Mutating a minibinder against a DUF427 domain-containing protein

The target is a DUF427 domain-containing protein from uncultured Planktomarina sp.

Target sequence: MTNHIKVRALAGAWSIRAAGSVIAETYSALELIECDYDPVIYFPRDDIAMAFMDYTDKMSHCPHKGDARYFSIITKNGPIDNVAWSYESPDADMRQIKDHLAFYPNDKIVIEHV

Starting binder sequence: MTAKEIEKLIDKVNDKLLDIREMGVSFKEMTEKMKDLAKYKQKLVKELARAEAMEEFIRKYLN

Predicted starting complex, target first:
């Protein structure tokens, strides 16, 4: 187990809006807490409208989490590029975040506790 | 179908998916309404990957 990374279940309902419209709602959000970084909220893939999520060519590697694949979100005004990621084959200690996506909050992406 | 033709079809499917979002219904109702179209998009994305791989092979090895 990677001691500097903690994953915990978040209570209540969480949503994501992209360009003003909801793309995810869940009661099963996870919070990943990593020393020196802001916490990151992971949404189950099954609770995301994945038809709006397009894979991109961007990839990254975390020694503790594994390889991340990145997504853009389609919108009426064009894609929001590389704004979400997922560890699709995470290391064993990080299996809780398998089949979850995280999102960069910005002026077009709002993550809310509903 | 060629990769280009599949891309154009995906664009049309995306337009329809985005139209469903503009209806202003709940998230649950939206995902229900787009269910078949979302499955079709997933199929098209797989077909695009196959077409791109085949076209790249032809260009590289068969001209």

All structures and binding effects described here are computed, not measured.

1. Does D19->K in the binder compromise recognition of the target? Result: Yes, predicted recognition is compromised. In the starting design, which is the first baseline, D19 on helix 1 forms a salt bridge with target K76. Lysine makes no lasting contact, and the reversal probably trades an attraction for a repulsion between two positive charges. The baseline keeps D19.

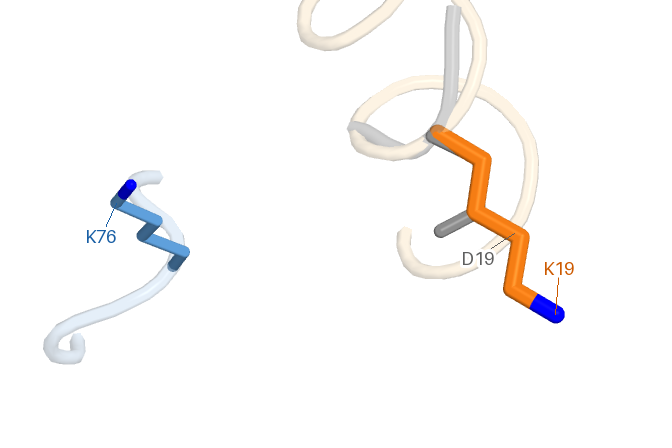
D19->K beside target K76, with the old side chain in gray, the new one in orange and the target in blue. Only one of the repeated predictions is pictured each time, with dashes for its possible hydrogen bonds; only those that persist from model to model count as bonds in the text.

2. Is D15->E/L17->T/A38->F harmful or helpful? Result: Harmful, apparently, to predicted binding. Binder position 15 loses a faint contact with target K76, T17 still lies against target A51 and F52, and F38 on helix 2 reaches target M50 and A51. Further contacts appear elsewhere, so more contacts need not mean a better design. The smaller, more polar threonine may suit this nonpolar patch less well than leucine, but its effect is not isolated. All three mutations are dropped.

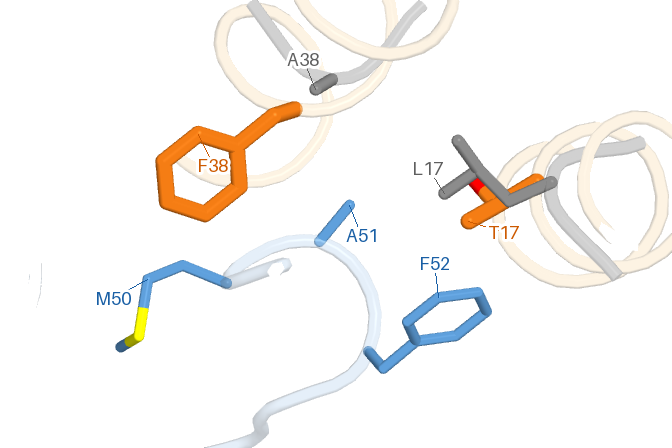
L17->T and A38->F with target M50, A51 and F52.

3. Does the D11->N variant weaken or strengthen the association of the binder with the target? Result: It does neither, as modelled. Neither aspartate nor its neutral counterpart holds a contact with the target from this helix 1 position, so the charge seems to matter little. The baseline stands.

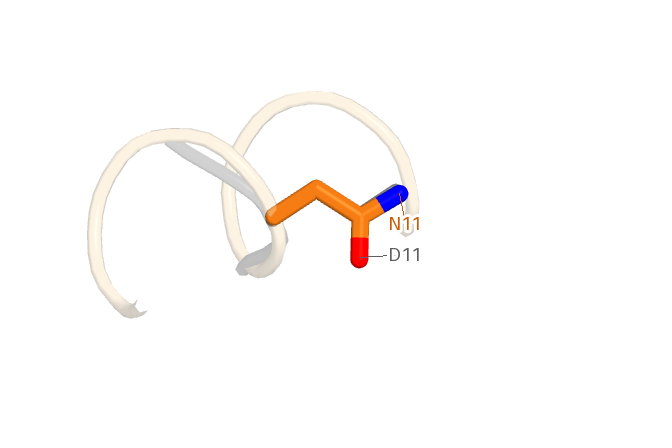
D11->N, with no target residue near enough to draw.

4. How does D15->P/D19->Q/F27->N change binding to the target? Result: It severely erodes predicted binding. The variant cannot be placed reliably on the target, so only the old contacts offer clues. Binder F27 on helix 2 covers target V22, I23, A24, E25 and A49, a broad patch that a small polar asparagine is unlikely to fill. Glutamine removes the charge that pairs with target K76, and proline can disrupt helix 1. Any of these could contribute, and none is kept.

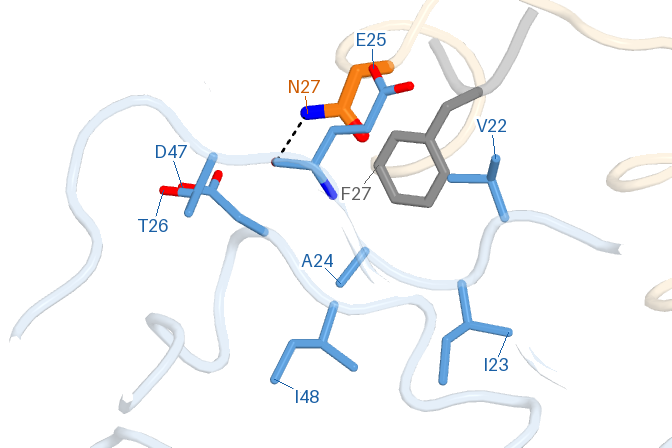
F27->N with target V22 through T26, D47 and I48.

5. Does Y40->R compromise recognition of the target? Result: No, predicted recognition improves. Neither tyrosine nor arginine at this helix 2 position stays in touch with the target, so the contacts do not explain the gain. R40 is carried forward in the new baseline.

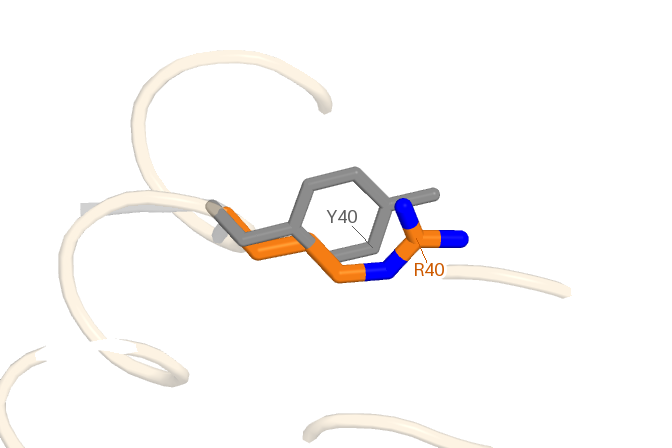
Y40->R, with no target residue within drawing range.

6. Is D15->Q/E22->W/M30->F harmful or helpful? Result: Harmful, according to the prediction. Binder Q15 stays clear of the target, W22 meets target V22 where glutamate only grazed target K76, and F30 lies against target F52 as methionine did. Binder L17 gains contact with target F52, but binder R21 loses its hydrogen bond to the target A18 backbone and its contacts with target S21 and F52. The two bulky aromatic residues may crowd the arginine aside. The baseline is unchanged.

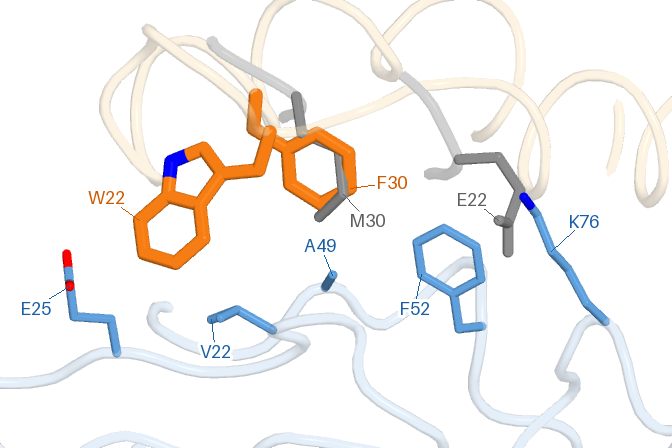
M30->F and E22->W with target V22, E25, A49, F52 and K76.

7. Does the R21->T/E22->L/K41->W variant weaken or strengthen the association? Result: It is predicted to weaken it greatly. No trustworthy bound arrangement emerges. In the baseline, binder R21 hydrogen-bonds to the backbone of target A18 and I74, while binder K41 bonds to the target A51 backbone and pairs with target D54. Threonine lacks arginine's reach and tryptophan lacks lysine's charge, though the blame cannot be divided among the three mutations. All are discarded.

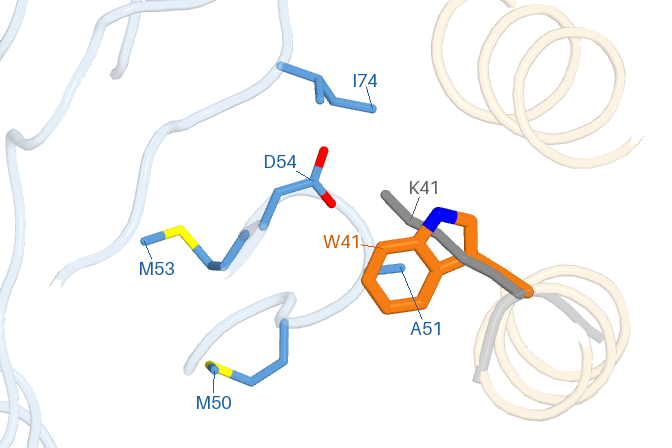
K41->W, laid onto the baseline's pose, with target M50, A51, M53, D54 and I74.

8. How does F27->L change binding to the target? Result: It erodes predicted binding. Leucine keeps the contacts with target I23, A24 and E25 but gives up target V22 and A49. New hydrogen bonds from binder R21 to target S21 do not make up the difference. Being hydrophobic is apparently not enough here, where the breadth of the ring seems to let one side chain span a strand and a loop. F27 stays.

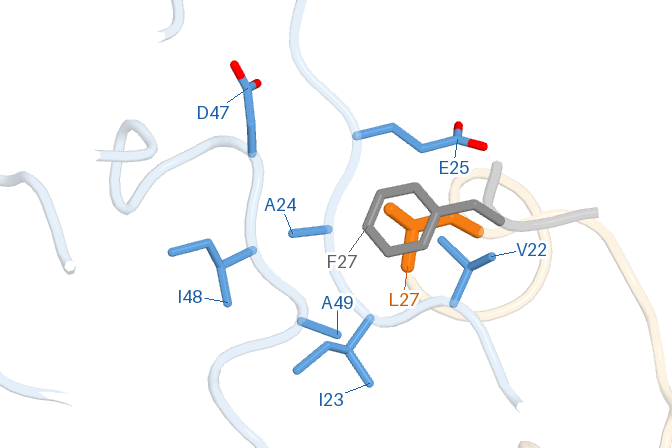
F27->L with target V22 through E25 and D47 through A49.

9. Does L18->I/R21->A/K39->A compromise recognition of the target? Result: No, modelled recognition improves. Binder I18 keeps leucine's contacts with target I74, T75 and K76 but leaves target F52. Binder A21 still touches that ring, without arginine's hydrogen bonds, and position 39 has no stable contact before or after. Elsewhere, binder L17 gains contact with target F52, and binder E22 forms a salt bridge with target K76. Helix 1 may settle more favorably, but no single mutation can be credited. All three join R40 in the baseline.

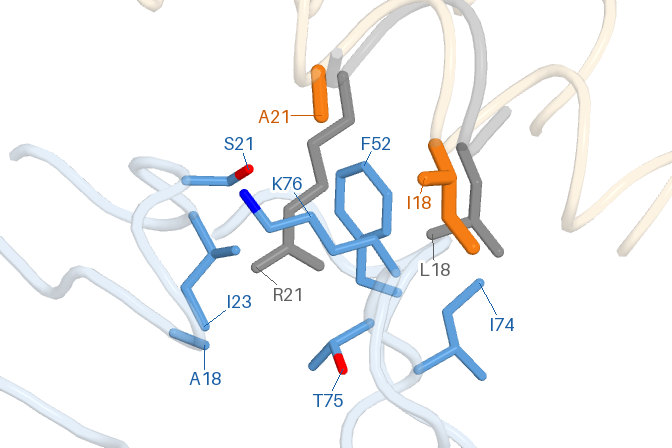
R21->A and L18->I with target A18, S21, I23, F52 and I74 through K76.

10. Is A49->E in the binder harmful or helpful? Result: Neither, apparently, for predicted binding. This helix 2 position makes no persistent target contact with either side chain, which probably explains why an added charge is tolerated. The baseline keeps alanine.

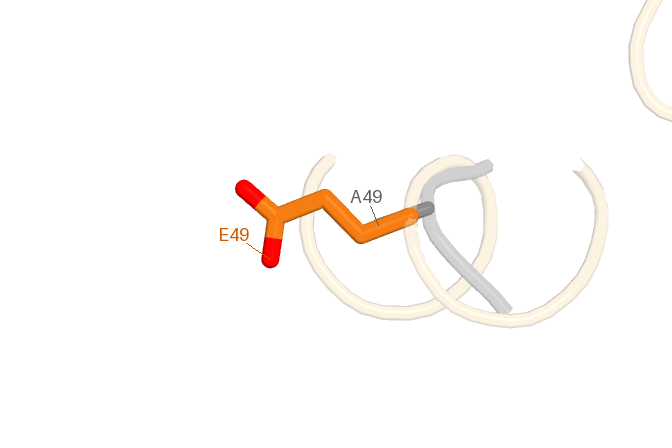
Binder A49->E, with no target residue close enough to show.

11. Does the M30->L/L48->H/R50->E variant weaken or strengthen the association? Result: It weakens it sharply in the model. Binder M30 rests on target F52, whereas L30 here only brushes target V22. Binder positions 48 and 50 do not engage the target before or after. Replacing a leucine and reversing a charge there could disturb the binder's own fold, but this step cannot separate that from the change at position 30. The baseline stands.

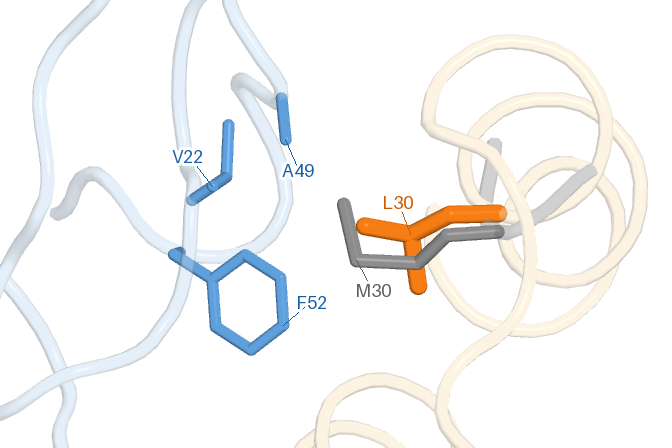
M30->L with target V22, A49 and F52.

12. How does L17->F/I18->N/A38->S change binding to the target? Result: It erodes predicted binding badly. The variant has no dependable placement, so its contacts are unknown. In the baseline, binder L17 sits on target A51 and F52, binder I18 on target I74 through K76, and binder A38 just reaches target A51. A larger ring at 17 may fit poorly, and a polar amide at 18 may be costly to bury. The mutations are dropped.

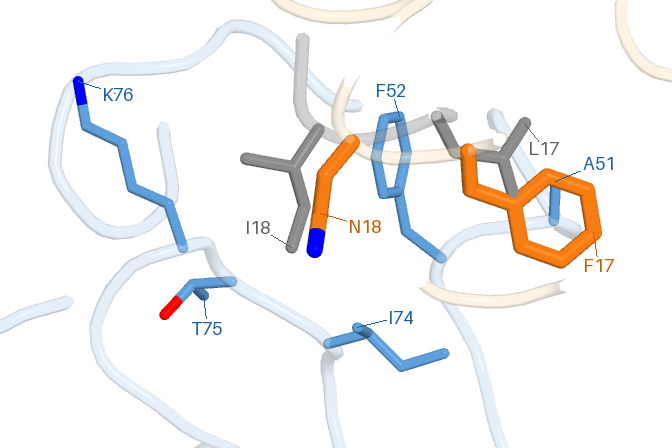
I18->N and L17->F with target A51, F52, I74, T75 and K76.

13. Does L17->F/F27->L/A38->S compromise recognition of the target? Result: Yes, predicted recognition is heavily compromised. Binder F17 and S38 keep their predecessors' partners, but L27 loses target V22, D47 and I48. Binder E22 also loses its salt bridge to target K76, and binder K41 its hydrogen bond to the target A51 backbone. F27->L is unfavorable alone in step 8, and the larger loss here suggests a cost from the other mutations, although the baseline differs. None is retained.

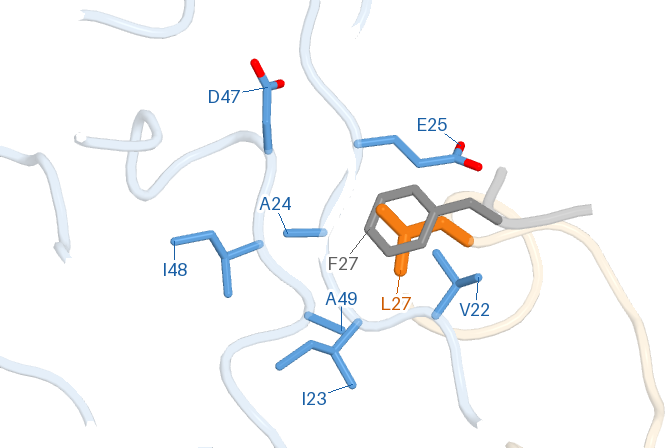
F27->L beside target V22 through E25, D47, I48 and A49.

14. Is M30->L alone harmful or helpful? Result: Neither, by the prediction. Leucine preserves methionine's contact with target F52. Binder M34 picks up target A49 and A51, while binder I18 loses target I74. This tolerance suggests that the loss in step 11 involves L48->H or R50->E, perhaps in combination with the leucine. The baseline keeps M30.

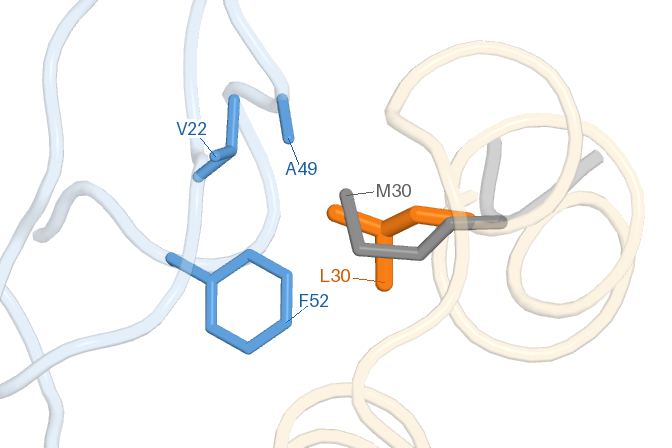
M30->L near target V22, A49 and F52.

15. Does D11->N, made on the current baseline, weaken or strengthen the association? Result: It is predicted to do neither. As in step 3, binder position 11 has no regular partner on the target with either side chain. The mutation is not carried forward.

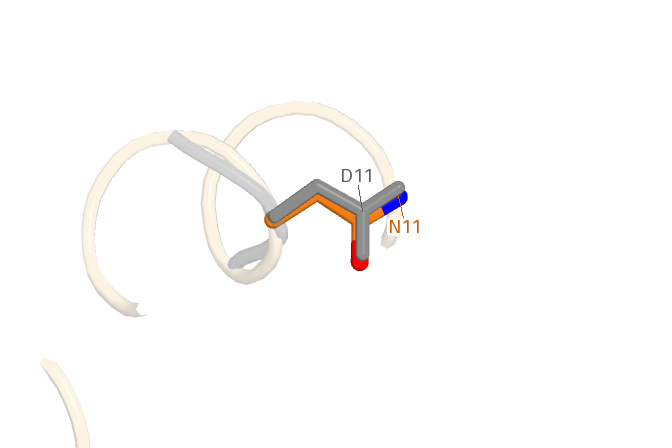
D11->N, with no target residue close enough to appear.

16. How does M30->F change binding to the target? Result: It erodes computed binding. Phenylalanine keeps target F52 and adds target A49, but binder F27 loses its contact with target I48. Since methionine and leucine both serve at position 30, the rigid, bulkier ring may fit awkwardly and nudge F27, one helical turn away. M30 stays.

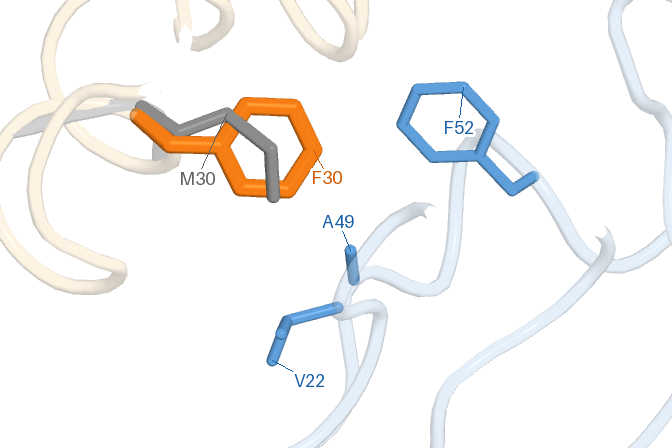
M30->F with target V22, A49 and F52.

17. Does I18->L/A21->M/M30->L compromise recognition of the target? Result: No, predicted recognition is essentially unaffected. Binder L18 trades target K76 for target F52, and binder L30 stays on that ring. Binder M21 also keeps it, adding packing and a backbone hydrogen bond with target S21. The area around target F52 seems to accept several aliphatic combinations, with no net reward for these added contacts. The baseline is unchanged.

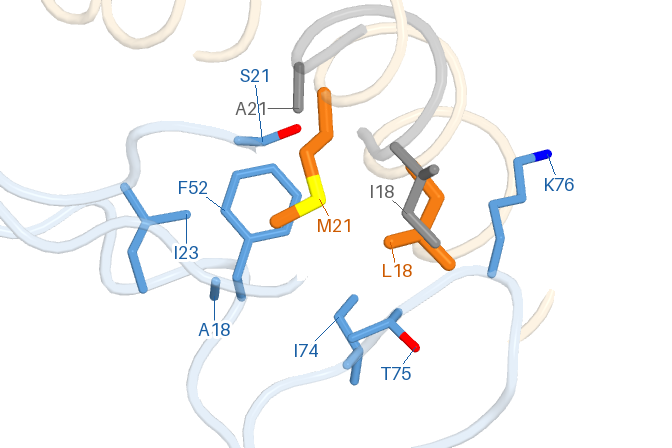
I18->L and A21->M with target A18, S21, I23, F52 and I74 through K76.

18. Is N14->D/E22->A/A38->P harmful or helpful? Result: Neither, apparently, in the model. Binder D14 keeps asparagine's contact with target I74 but brings a like charge near target D54. Binder A22 gives up the salt bridge to target K76 and only skims target S21. Binder P38 sits more closely on target A51, and binder F27 loses target I48. Gains and losses may cancel, or each may be small, despite proline's usual cost in a helix. The baseline stands.

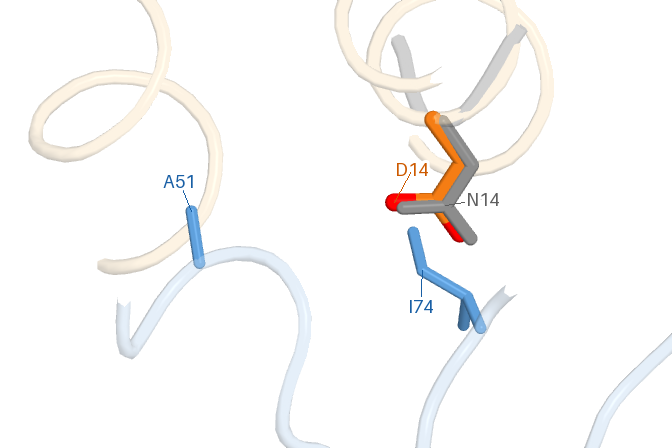
N14->D with target A51 and I74.

19. Does the N14->D variant alone weaken or strengthen the association? Result: It does neither, as computed. Aspartate again lies against target I74 and near target D54. The like charges carry no evident penalty, perhaps because water screens them. The baseline keeps N14.

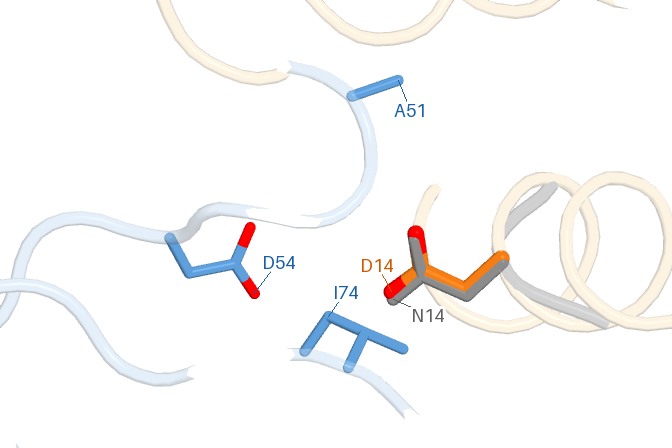
N14->D with target A51, D54 and I74.

The best design overall is the baseline from step 9. It carries L18->I/R21->A/K39->A/Y40->R, has a confidently modelled interface and is predicted to bind better than the starting design.

Final binder sequence: MTAKEIEKLIDKVNDKLIDIAEMGVSFKEMTEKMKDLAARKQKLVKELARAEAMEEFIRKYLN

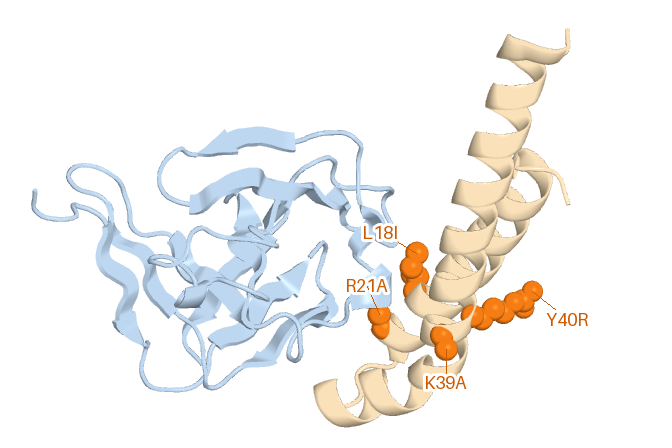
The final complex, with the target in pale blue, the binder in pale orange and the side chains that differ from the start as orange spheres.

The predictions favor a mostly nonpolar binder face built around target F52. Binder L17, A21, M30 and M34 surround that ring, while I18 lies along the target loop from I74 to K76 and N14 adds a contact with target I74. Position 30 does best with methionine or leucine, and both replacements of L17 occur only in poorer variants. Isoleucine at 18 with alanine at 21 fares about as well as leucine with methionine, the latter pair tested alongside L30. Position 27 favors phenylalanine, which spans target V22 through E25 and D47 through A49.

Around this face, the predictions favor complementary charges: an acidic residue on helix 1 near target K76, and probably binder K41 beside target D54 and the A51 backbone, although K41 is never mutated alone. The binder E22 salt bridge appears dispensable in at least one combination. Arginine is favored over tyrosine at 40 for reasons the contacts do not reveal, and binder positions 11, 14 and 49 tolerate the changes tried. The clearest things to avoid are lysine at 19, a smaller side chain at 27 and phenylalanine at 30. Combined mutations also counsel caution with polar residues at 17 or 18, and with L48->H/R50->E, even though that pair has no lasting contact with the target.